# Side-chain requirements for a minibinder against bleomycin resistance protein

This site on the bleomycin resistance protein from Actinomycetota poses a problem of mixed chemistry. It consists largely of loops, in which aromatic rings and prolines lie among acidic, basic and neutral polar side chains. A binder has to cover the nonpolar surfaces while providing partners for the polar groups that it shields from water.

Target sequence: MTVAFTPPVPILRVYDLDAARAFYLDYLGCTLDWEHRTGEQGPRYLQVSRGALVLHLSQHHGDGTPGTTVYVETRGVKDLHAELTAKDHPFLNPGLEHDEIGTCLTLVDPFGNHLRFNQP

The starting design is an 88-residue minibinder that meets the site mainly through its β-strands: MLYIALWYDPEYDLYHIEVLSSKEGQVVDMEVSEEEFNKVKKILEAAKKFVKKDSNVYKMKEDYYKKNGELKNLLEKLAKNSGLVLEV

Predicted complex (target, then binder):
Amino acid sequence: MTVAFTPPVPILRVYDLDAARAFYLDYLGCTLDWEHRTGEQGPRYLQVSRGALVLHLSQHHGDGTPGTTVYVETRGVKDLHAELTAKDHPFLNPGLEHDEIGTCLTLVDPFGNHLRFNQP
Amino acid sequence: MLYIALWYDPEYDLYHIEVLSSKEGQVVDMEVSEEEFNKVKKILEAAKKFVKKDSNVYKMKEDYYKKNGELKNLLEKLAKNSGLVLEV
């Protein structure tokens, strides 16, 4: 018997579903894959994705910690930067950073989660 | 925006109040007494004009929070009692 893992799926804590949808769907361009809800008024748990990027967004206490960074190796990070810069959204216009690790674009969502898209 | 999440964990009989400032992306998560939890909840429920609720999360503009001395002072006291610093 052989254990086989797939790439991990980060769970990010969110507090406001409207703000989360605006950031992850409208701004970052993810698709809402599914939503799970505990009861009629309970916390929600979502999967969003864009290509191979898959994230879970959770309202549950204890899931994720704001300030967490998710590292995402990226091709076309300059194209992503141009795409996001062209959008007229209330979110900050992130800059490209260049160092020995690569060309990096860091996004901060409304809840303090960091998405670090780096092209080595 | 400022978010205040009220969470009761029935498995351990624990009451939590989380305060998140969206500008800072920082959270203060406080374990409080049932009495303190209900007092905060009562204040939040009474402020329906300025405080909106989704599930167990209340949201408001940070300017409103800063002007609402009752809520602000209570949460700062609760944070201090938990050994935390709440800065908004």

All structures and effects on binding described here come from computer modelling, and none has been measured. Each variant makes one substitution in the reference, meaning the best design up to that point, and is compared with it.

1. E18K, in the binder's second strand, is predicted to be very harmful. In the reference, E18 forms a salt bridge with target R13, hydrogen bonds to target Y15 and rests against target H61. Lysine would bring a positive charge up to the arginine, which may be why the variant cannot be placed on the target with confidence. E18 stays.

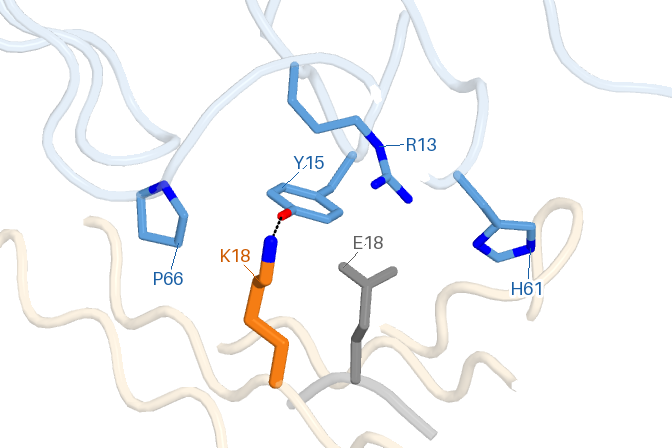
Binder substitution E18K with target R13, Y15, H61 and P66, showing the old side chain in gray, the new one in orange and the target's residues in blue. These views use one predicted model apiece and draw its polar contacts as dashes; the text goes by what most predictions agree on, which may be fewer bonds.

2. Y3H, in the first strand, underperforms in silico and is not kept. Binder Y3 lies against target Y15, D16 and F111 and hydrogen bonds to D16. Histidine preserves all of this except the contact with F111, so the smaller ring probably covers too little nonpolar surface. Elsewhere, binder D54 comes close to the like-charged target D16, while binder S55 gains a hydrogen bond to the backbone of target G42.

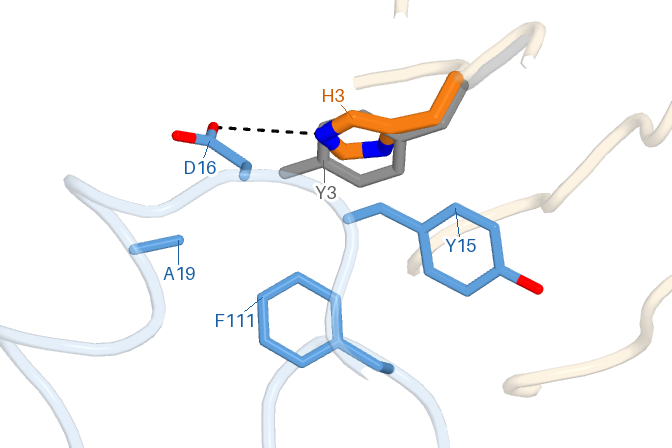
Y3H on the binder, with target Y15, D16, A19 and F111.

3. With V57I, in the fifth strand, predicted affinity increases. Valine touches target Y15, whereas isoleucine, one carbon larger, reaches target Q59 as well. The added reach, with a branched shape that still suits a strand, appears to outweigh a lost contact between binder A5 and target Y15. This variant becomes the reference.

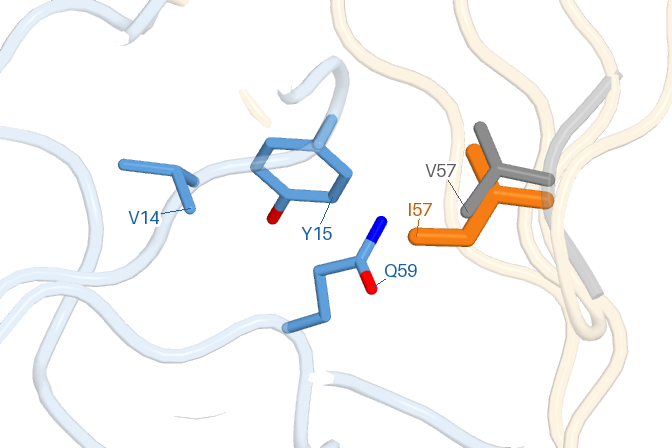
V57I on the binder, beside target V14, Y15 and Q59.

4. S55G, in a binder loop, is predicted to be harmless but no real help. In this reference the serine only grazes target Q41, G42 and P43, and glycine grazes Q41 alone. Binder W7 gains a contact with target H60 while binder D54 loses a hydrogen bond to target Q59, and these changes may roughly cancel. The reference is unchanged.

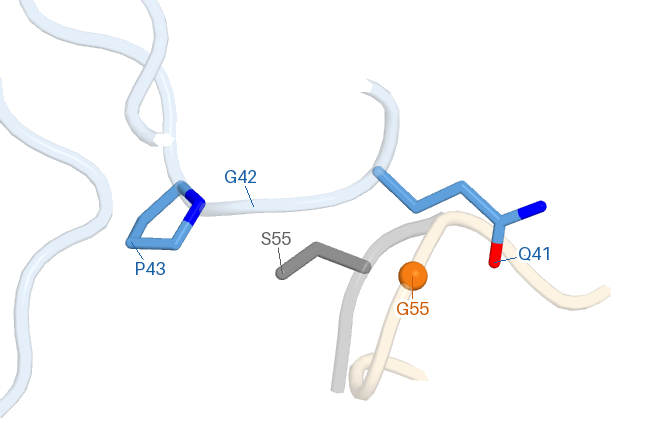
Binder substitution S55G near target Q41, G42 and P43.

5. E18L is strongly disfavored by the calculation and is dropped. The binder settles into a different pose, with leucine against target Y15 and F111. The glutamate's salt bridge to target R13 and hydrogen bond to Y15 are gone, and nonpolar contact seems a poor replacement for them.

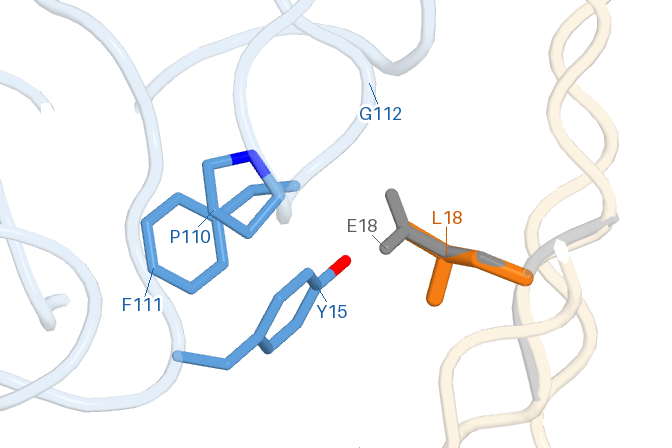
E18L with target Y15, P110, F111 and G112, the old binder superimposed on the new pose.

6. K59E, in the fifth strand, is expected to hurt. The lysine lies along target D16 and forms a salt bridge with it, whereas glutamate sets two negative charges side by side. Binder Y3 also loses its hydrogen bond to D16. Binder K52 picks up salt bridges to target D16 and D18, but these apparently do not repay the loss, and K59 stays.

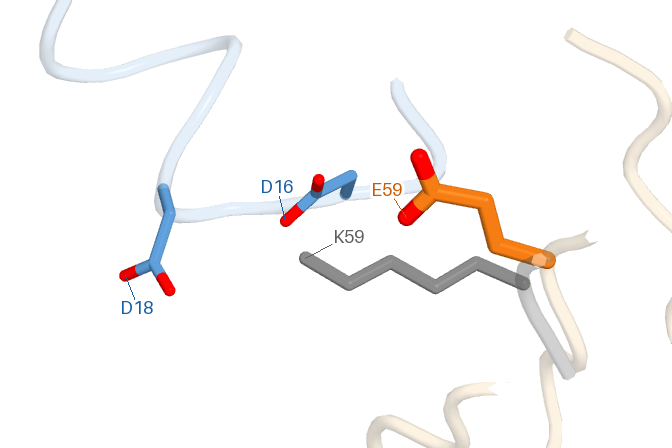
K59E on the binder, with target D16 and D18.

7. Y3R sharply decreases predicted affinity and is not kept. No reliable binding geometry emerges, so there are no new contacts to inspect. Arginine could in principle pair with target D16, but its flexible, charged chain is probably a poor substitute for a ring lying against target Y15 and F111.

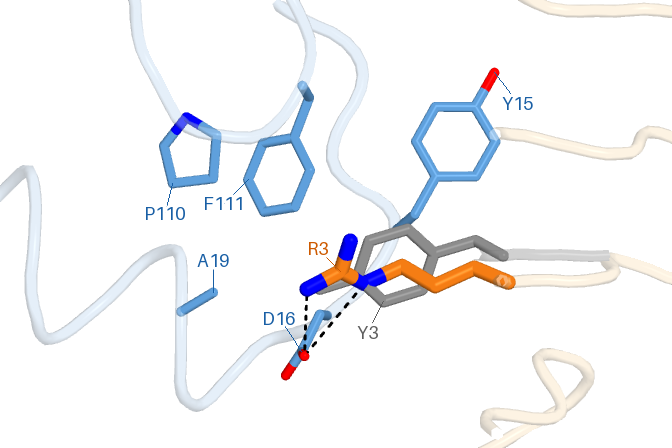
Binder substitution Y3R among target Y15, D16, A19, P110 and F111.

8. E18S underperforms badly in silico, leaving the binder's placement uncertain and the reference as it was. Serine can form hydrogen bonds, but it is short and uncharged. Polarity alone therefore seems insufficient to replace the glutamate's links to target R13 and Y15.

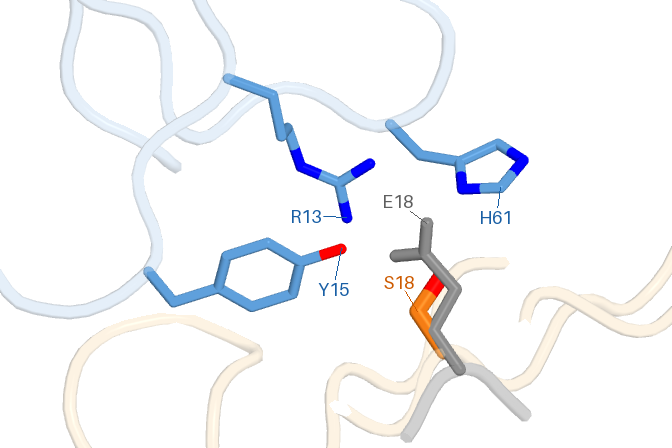
E18S on the binder, with target R13, Y15 and H61.

9. The calculation also heavily disfavors E18V, which is set aside. Valine generally suits a β-strand, but it offers no charge for target R13 and no hydrogen-bonding group for target Y15. That lack may explain why the modelling yields no dependable complex.

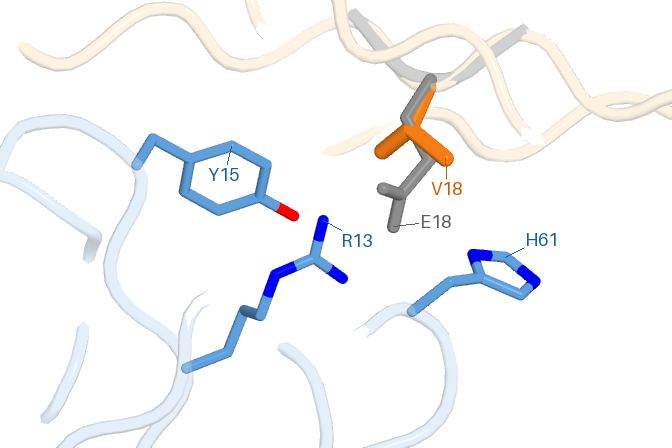
Binder substitution E18V beside target R13, Y15 and H61.

10. Y3V is expected to hurt a great deal, so Y3 remains. Valine makes only glancing contact with target Y15 and D16, giving up both the contact with target F111 and the hydrogen bond to D16. Binder A5 and V27 now touch target Y15, and binder H16 hydrogen bonds to target H61, while binder D54 loses its bond to target Q59. The milder penalty for histidine suggests that a ring bearing a hydrogen-bond donor supplies much of what this position needs.

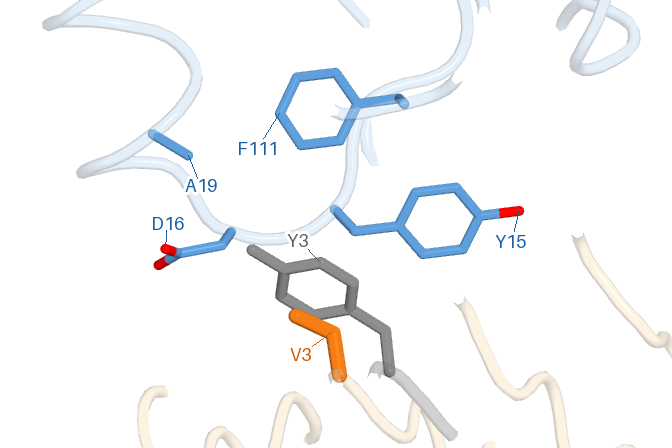
Y3V on the binder, with target Y15, D16, A19 and F111.

11. With E18F, predicted affinity decreases steeply, and the variant is dropped. A phenyl ring might seem a reasonable neighbor for target Y15 and H61, but the binder finds no convincing position. Added bulk may contribute, although the loss of the carboxylate facing target R13 is the simpler explanation.

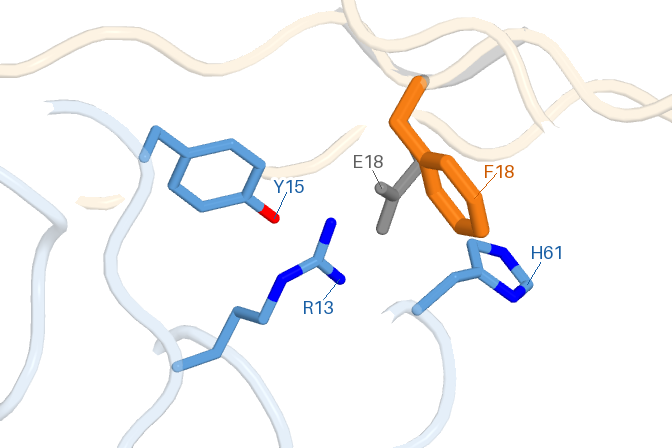
E18F with target R13, Y15 and H61, the variant superimposed on the earlier design's pose.

12. E18T is predicted to be severely harmful and is not carried forward. The modelled complex is too uncertain for its contacts to be read. Threonine combines a hydroxyl with a strand-friendly shape, but presumably lacks the reach and charge that let glutamate engage target R13 and Y15 together.

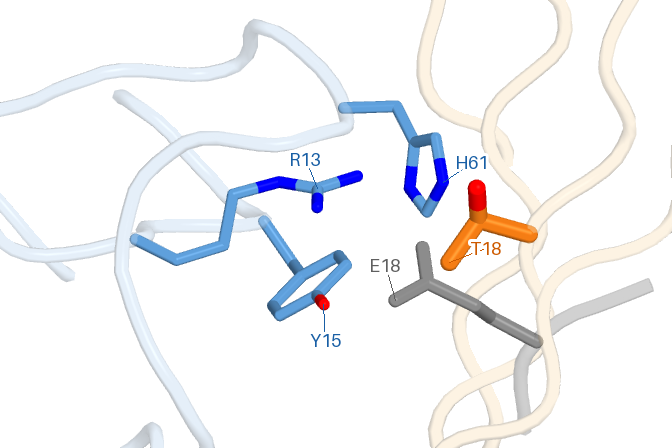
Binder substitution E18T near target R13, Y15 and H61.

13. V27Y, in the third strand, outperforms the reference in silico and takes its place. Both valine and tyrosine rest against target P66, so the contacts alone do not explain the gain. Aromatic rings often stack well on proline, and tyrosine may cover it more fully. The reference now carries V57I and V27Y.

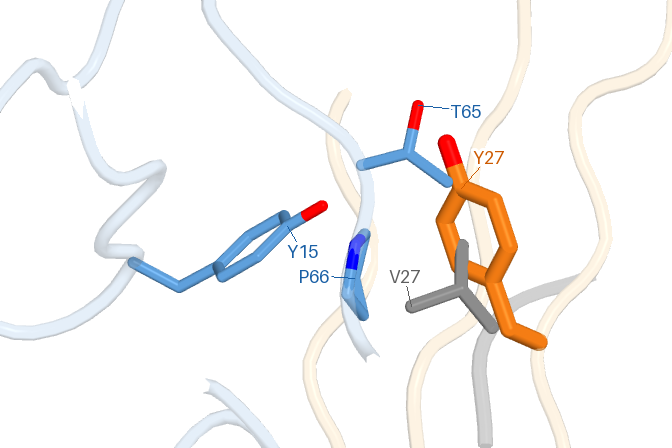
V27Y on the binder, with target Y15, T65 and P66.

14. E18L, made in the reference that contains Y27, is again strongly disfavored. Here the glutamate bonds to target R13 and Y15 and touches target H61, while the leucine variant has no trustworthy placement. The gain at binder position 27 does not appear to make those polar interactions dispensable, and E18 is retained.

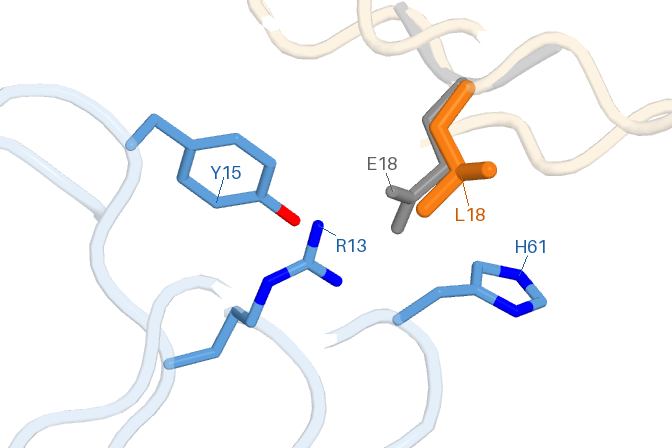
E18L beside target R13, Y15 and H61, with the variant overlaid on the earlier design's pose.

15. S55G, made in this same reference, is favored by the calculation and is carried forward. Here the serine hydrogen bonds to the backbone of target Q41, which glycine only brushes. Binder D54 loses its bond to target Q59, and binder K59 loses close packing with target D16 but keeps the salt bridge. In exchange, binder S22 gains a hydrogen bond to the backbone of target G112. A more flexible loop may let the binder seat itself differently, but since the same substitution is neutral in variant 4, the benefit seems to depend on Y27.

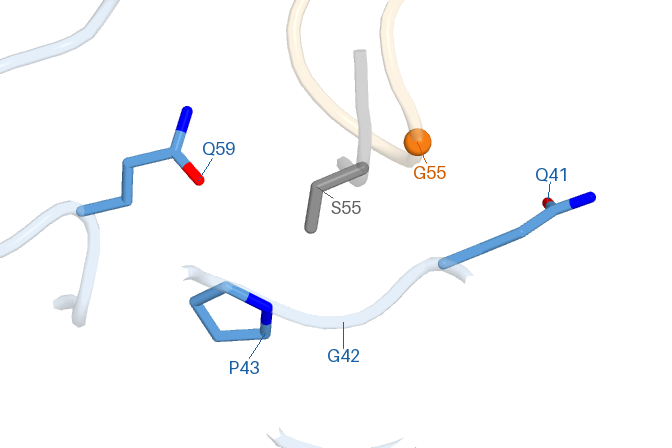
Binder substitution S55G with target Q41, G42, P43 and Q59.

16. E18R is expected to hurt severely, and the reference stands. The glutamate it replaces pairs with target R13, hydrogen bonds to target Y15 and lies against both Y15 and target H61. With arginine, no credible bound arrangement is found. As with lysine, repulsion from R13 may add to the cost of removing the carboxylate.

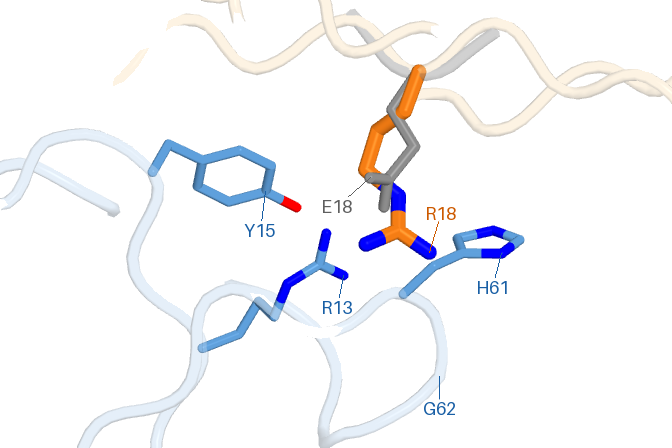
E18R with target R13, Y15, H61 and G62, the variant overlaid on the earlier design's pose.

The best design of the series is variant 15, which combines V27Y, S55G and V57I. It far outperforms the starting design in silico, and its interface is modelled with confidence.

Final sequence: MLYIALWYDPEYDLYHIEVLSSKEGQYVDMEVSEEEFNKVKKILEAAKKFVKKDGNIYKMKEDYYKKNGELKNLLEKLAKNSGLVLEV

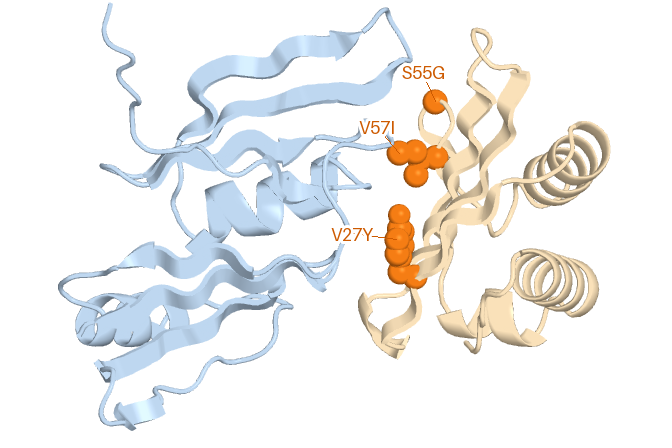
The whole final complex, with the target in pale blue, the binder in pale orange and the side chains that differ from the start as orange spheres.

Above all, the predictions favor a binder with glutamate at position 18, where it pairs with target R13 and hydrogen bonds to target Y15, and tyrosine at position 3, where it covers target Y15 and F111 and hydrogen bonds to target D16. They also favor a positive partner for D16, supplied by binder K59.

Around these anchors, the calculation prefers the larger side chains tried: isoleucine at binder position 57 against target Y15, and tyrosine at position 27 over target T65 and P66. Glycine at position 55 is predicted to help only in the design that already has Y27. Binder W7, H16 and D29 gather around target H61, binder L20 contacts target Y15, P66 and F111, and binder S22 meets target F111 and G112, but the preferences of these positions are untested.

The changes to avoid, according to the predictions, are a neutral or positive side chain facing target R13, a smaller or nonaromatic one in place of binder Y3, and an acidic one at binder position 59, next to target D16.